The target was 7,8-dihydroneopterin aldolase from Chitinophagia.

Target sequence: MSIHNHMRISLNQVSFLGYHGMYAEEKKIGNNFIVDLYVDFTPAQNSITHLEHTVDYVTVFELVQKRMAIPTSLIETIVGDLADQILNEYSLVQEVYIKITKEKMPIKNFEGNISVALTKKRVV

Starting minibinder sequence: GSDELEALGLEGQLRLILTSPEVPIHLEATANFTLKLKEGEKISEEELKESLKEIREIQEQMEKNAREFMEEEAERLKKS

All structures and binding effects described here were computed, not measured.

The binder mutation F69->L gave a lower predicted affinity than the starting design, which remained the parent, the best design so far. In the parent, F69 extended from the binder's helix to rest against target E76, G80 and L118. The mutant could not be placed on the target with confidence, so its contacts were unknown. Leucine is hydrophobic too, but it may have been too small to replace the broad aromatic ring.

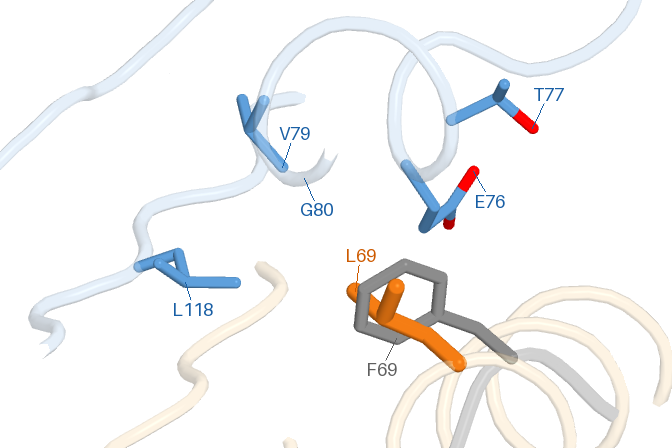
F69->L is shown with the old side chain in gray, the new one in orange, and target E76, T77, V79, G80 and L118 in blue. In every panel, a dashed line is a polar contact in that particular model; the discussion ignores those that don't recur across predictions.

The double mutant I43->E + I55->Y ranked about level with the parent and was not kept. In a binder loop, I43 had touched target N109, whereas glutamate found no steady partner. On the helix, tyrosine lay against target F110 as I55 had. Binder F33 lost its contact with target M105, binder S51 its packing with target F110, and binder E47 its salt bridge to target K108. The contacts did not explain why these losses were tolerated.

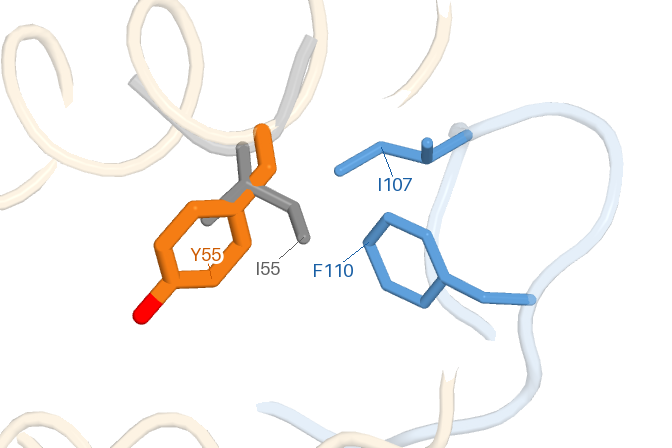
I55->Y is shown beside target I107 and F110.

With T30->S + I58->L, predicted affinity was essentially unchanged, and the parent stayed. Binder position 30 hydrogen-bonded to target S115 through the backbone, which serine could do as well as threonine. On the helix, I58 had touched target M105 and I107, while leucine met target I114, as did binder A31. One set of hydrophobic contacts seemed to have been traded for another of similar worth.

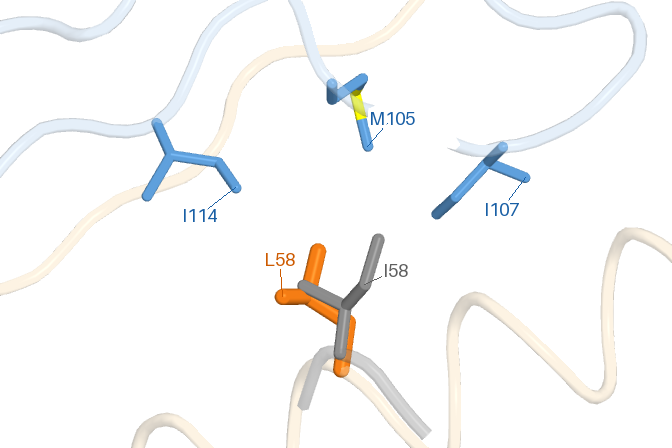
I58->L is shown with target M105, I107 and I114.

L35->S made a far poorer predicted binder. L35, at the end of the binder's interface strand, had nestled against target N109 and F110, and without it no reliable binding arrangement emerged. A small, polar serine offers little surface to a phenyl ring, so the likely cause was the loss of hydrophobic cover for target F110.

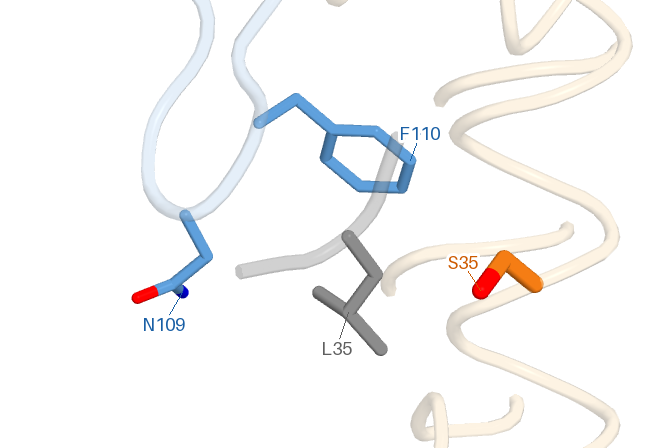
L35->S is overlaid on the parent's pose, next to target N109 and F110.

The pair L35->I + N65->F was computed to be unfavorable. In the parent, L35 met target N109 and F110, and the helix residue N65 met target L74. The mutant's position on the target was uncertain. Isoleucine branches closer to the backbone than leucine, and phenylalanine is much bulkier than asparagine, so either could have spoiled the fit.

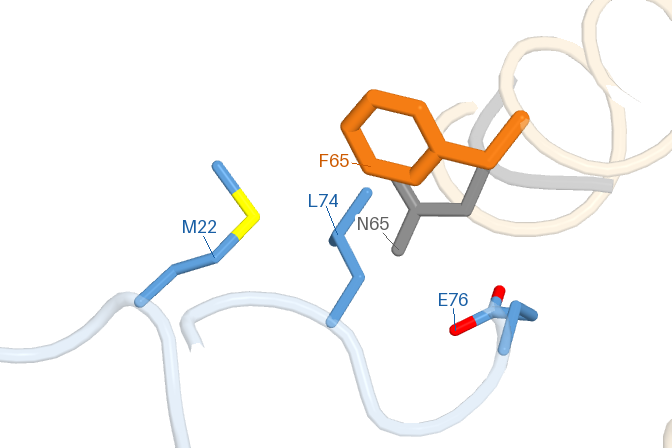
N65->F is shown near target M22, L74 and E76.

L27->S + L35->Y ranked lower than the parent. The two strand leucines had served separate patches, L27 at target E76 and L118, and L35 at target N109 and F110. No dependable complex was predicted for the mutant. Serine removed nonpolar surface at one site while tyrosine added bulk and a hydroxyl at the other, and their effects could not be separated.

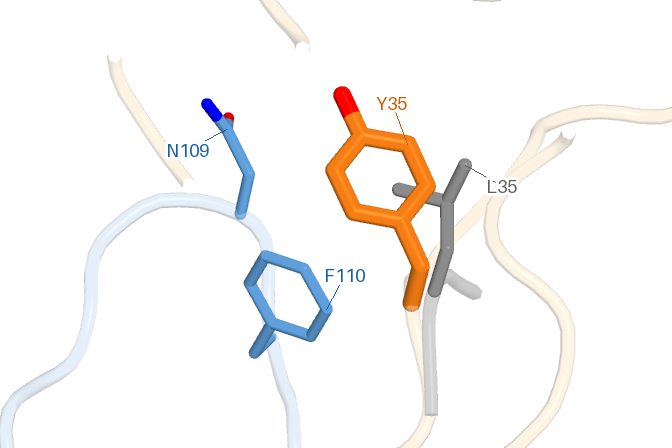
L35->Y is shown with target N109 and F110.

Combining L35->Y + M62->P was expected to reduce affinity. Binder M62 had only grazed target E76, so it had little direct contact to lose. Proline, however, lacks the amide hydrogen needed within a helix and may have distorted it. Tyrosine may also have fitted poorly in the leucine's place beside target N109 and F110. The modelled complex was too uncertain to decide between these explanations.

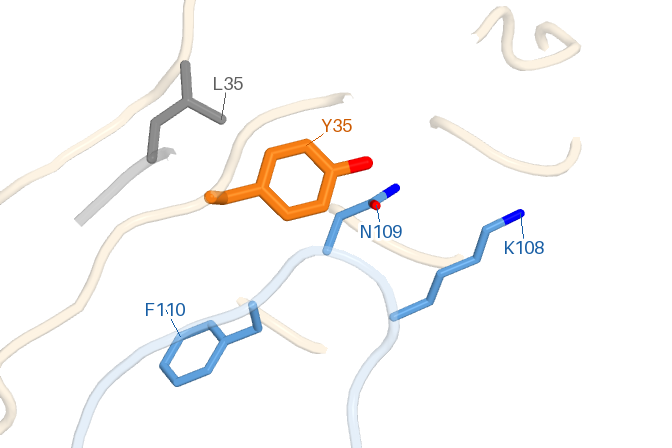
L35->Y is shown alongside target K108, N109 and F110.

For T34->F, predicted affinity was far lower. Binder T34 had paired with target E111 through a backbone hydrogen bond, and the mutant had no trustworthy placement. Phenylalanine can in principle make the same bond, so the old contact alone did not explain the result. A large nonpolar ring may have been unsuitable next to the charged glutamate.

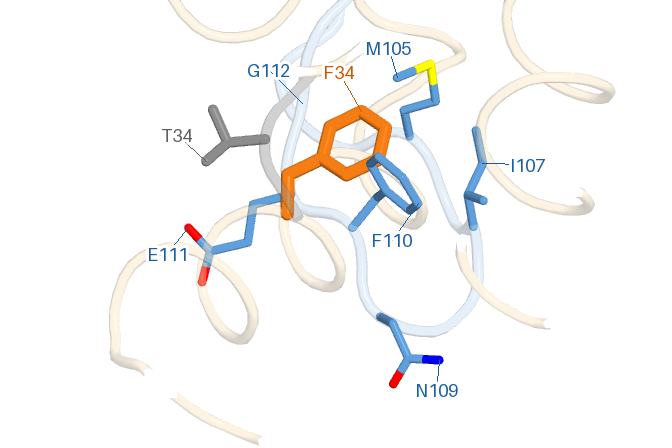
T34->F is overlaid on the parent's pose, among target M105, I107, N109, F110, E111 and G112.

The mutant A29->V + T34->R was a better predicted binder and became the parent. Binder A29 had only brushed target S115 and V116, whereas the larger valine made hydrophobic contact with target I114 and V116. Arginine kept the backbone hydrogen bond to target E111 and added a salt bridge to its carboxylate. Binder E54 lost contact with target I107. Both better packing and charge pairing were plausible contributors, but neither mutation was tested alone.

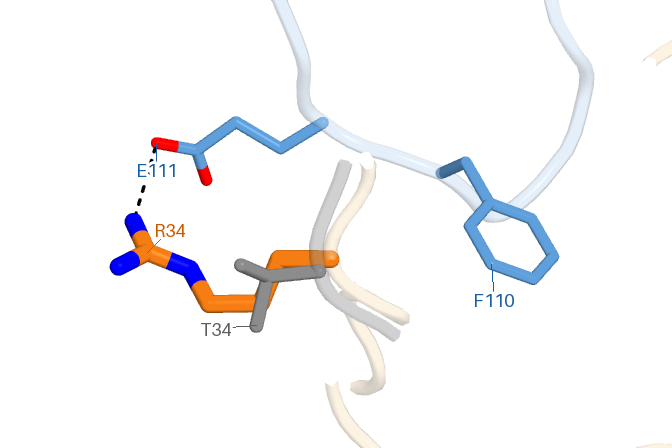
T34->R is shown with target F110 and E111.

P24->D + R34->H ranked lower than this new parent and was dropped. Aspartate preserved the backbone bond to target K121 and also leaned against that residue, but gave up the proline's contacts with target K120 and V123. Histidine preserved the backbone bond to target E111 without the salt bridge, as might be expected of a shorter, mostly neutral side chain. This fitted a benefit from positive charge at binder position 34, although the aspartate could also have been responsible.

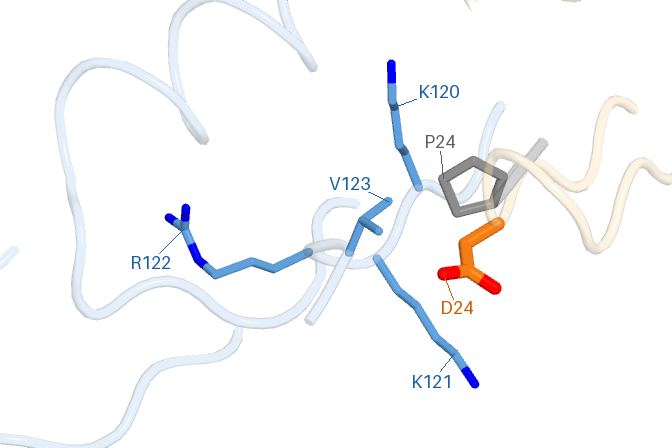
P24->D is shown beside target K120, K121, R122 and V123.

The single mutation F69->T was computed to be unfavorable. Threonine still touched target E76 but no longer reached G80 or L118, and a new salt bridge from binder R76 to target D81 evidently did not compensate. Together with the earlier leucine mutant, this suggested that position 69 needed a large side chain able to span the gap between the target's helix and strand.

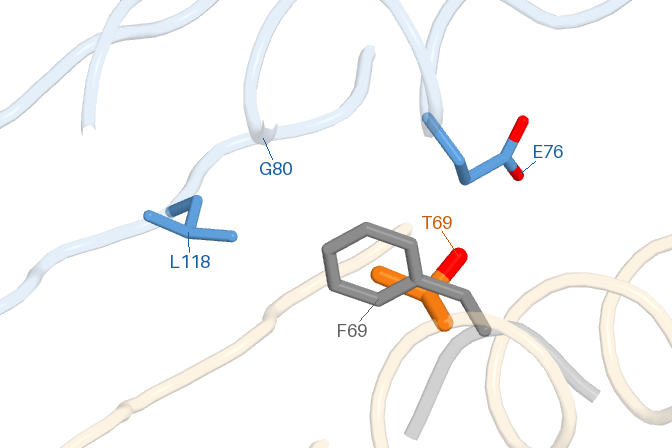
F69->T is shown with target E76, G80 and L118.

With H26->R + T30->V, predicted affinity was higher, and both mutations were carried forward. The two strand positions kept their backbone hydrogen bonds, to target T119 and S115 respectively, and the only new contact was between binder P24 and target K121. The contacts therefore explained little. Valine's preference for strand geometry may have helped, but a contribution from arginine could not be excluded.

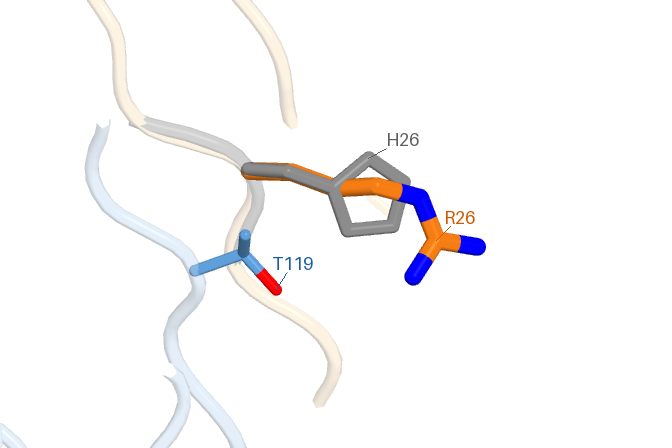
H26->R is shown next to target T119.

R56->A was computed to be roughly neutral and was not retained. Neither arginine nor alanine at this helix position engaged the target consistently. Binder K36 and L48 gained contacts with target F110, without evident benefit. Alanine suits a helix, which probably made it an easy substitution away from the interface.

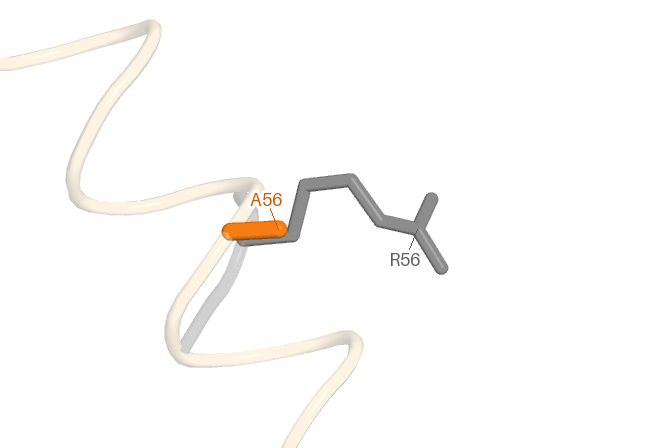
R56->A is shown with no target residue close enough to draw.

The pair P24->G + Q59->I ranked higher and became the parent. Glycine held the backbone bond to target K121 but shed the proline's packing against target K120, K121 and V123. Binder position 59 had no lasting target contact before or after. Elsewhere, binder L48 came to rest on target F110, while binder V29 and A31 lost touch with target I114. These changes gave no clear explanation. A more flexible strand end or altered packing within the binder might have contributed.

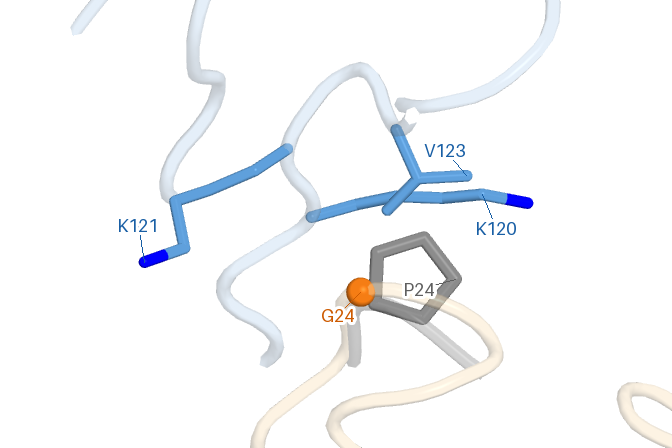
P24->G is shown with target K120, K121 and V123.

E28->I + L48->Y was expected to reduce affinity sharply. In the parent, E28 made a backbone hydrogen bond to target A117, and L48 sat against target F110. The mutant could not be positioned reliably. Tyrosine may have crowded the hydrophobic cluster around target F110, or the strand may have suffered from exchanging a charged side chain for a nonpolar one.

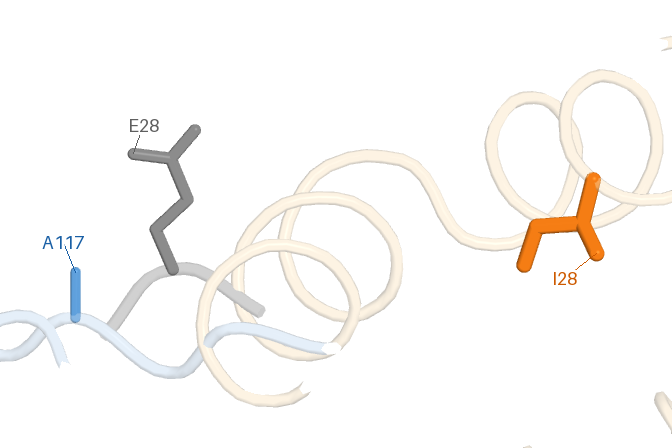
E28->I is overlaid on the parent's pose, beside target A117.

L27->F + L35->F yielded a far poorer predicted binder. F27 retained the contacts with target E76 and L118 and added V116, while F35 still met target N109 and F110. Binder A31 gained contact with target I114, and binder E54 touched target I107 and hydrogen-bonded to target Y23. However, binder F33 lost target M105 and I107, and binder L48 lost target F110. The larger rings may have displaced neighboring hydrophobic contacts that mattered more than those gained.

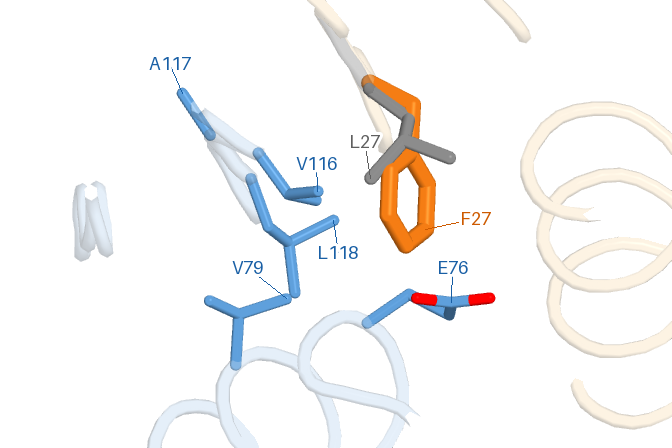
L27->F is shown among target E76, V79, V116, A117 and L118.

The mutant L35->A + E54->D ranked far lower than the parent. Binder E54 had made only glancing contact with target P106, I107 and K108, whereas L35 lay against target N109 and F110. Both side chains were shortened, and no convincing complex resulted. The earlier serine mutant made the loss of leucine the likelier cause, though aspartate, a weaker helix former than glutamate, may have added to it.

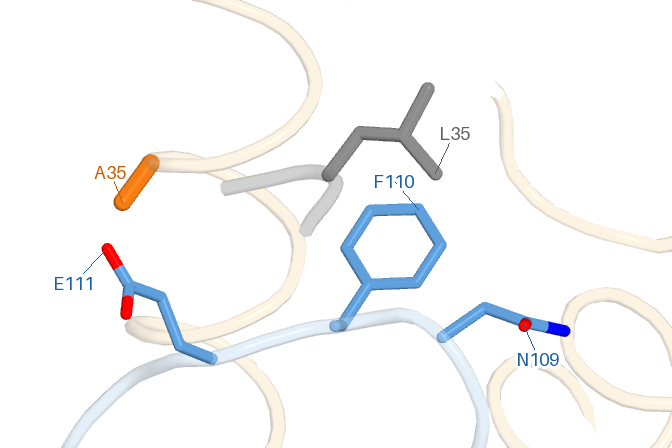
L35->A is overlaid on the parent's pose, near target N109, F110 and E111.

A74->I was expected to enhance affinity and was kept. Neither side chain at this helix position made sustained contact with the target, and the only change elsewhere was that binder F69 no longer touched target G80. The contacts did not account for the gain. Isoleucine may have improved the binder's internal packing, but that remained conjecture.

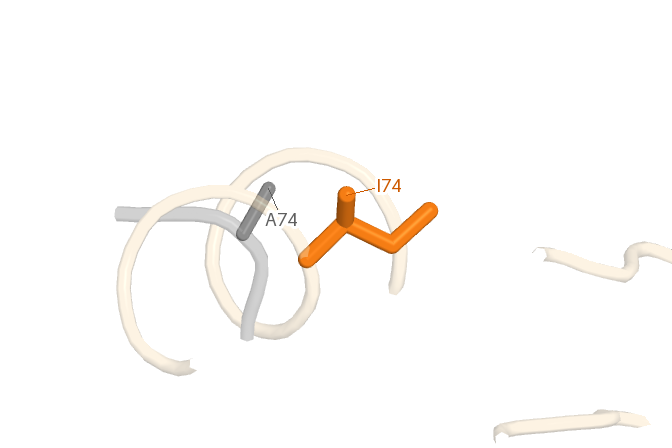
A74->I is shown with no target residue near enough to appear.

The best design overall carried P24->G + H26->R + A29->V + T30->V + T34->R + Q59->I + A74->I, and its predicted affinity was far higher than that of the starting design. Its interface was modelled with confidence.

Final sequence: GSDELEALGLEGQLRLILTSPEVGIRLEVVANFRLKLKEGEKISEEELKESLKEIREIIEQMEKNAREFMEEEIERLKKS

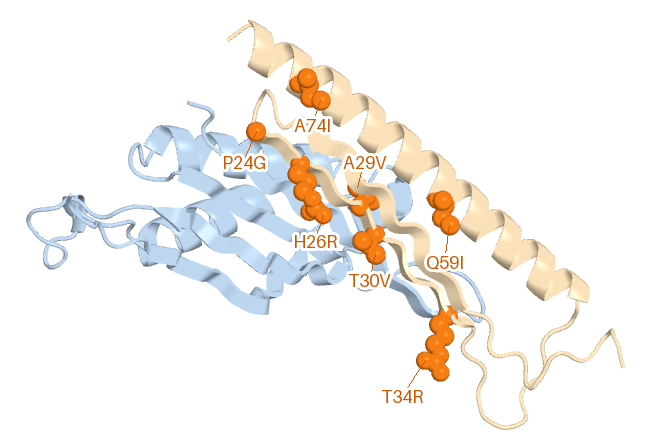
The whole final complex is shown with the target in pale blue, the binder in pale orange, and the side chains that differ from the start as orange spheres.

Taken together, the predictions favored a binder that laid a strand along target residues 109 to 121. Binder positions 24, 26, 28, 30, 32, 34 and 36 supplied the backbone hydrogen bonds. Between them, hydrophobic side chains did the packing: I25 and L27 at target L118, V29 at target V116, F33 at target I107, and L35 at target N109 and F110. The binder's helix extended this surface, with L48 and I55 at target F110, I58 at target M105 and I107, M62 at target I114, and F69 at target E76 and L118. The clearest preferences were for leucine at 35 and phenylalanine at 69, since every mutant that replaced either ranked lower.

The favored design also paired charges, placing binder E47 by target K108, E73 by target K120, and R76 by target D84, although the latter two binder residues also lay near like charges. Positive charge near target E111 appeared suitable, with the salt bridge coming from binder R34 when it was introduced and from K36 in the final model. Glycine at 24, arginine at 26 and 34, valine at 29 and 30, and isoleucine at 59 were supported only as members of pairs, whereas isoleucine at 74 was favorable alone.

The predictions argued against serine at binder position 35, smaller side chains at 69, and phenylalanine at 34. Less directly, the double mutants cautioned against proline within the helix and against aromatic replacements for the leucines at 27, 35 and 48, where fit seemed to matter more than added hydrophobic bulk.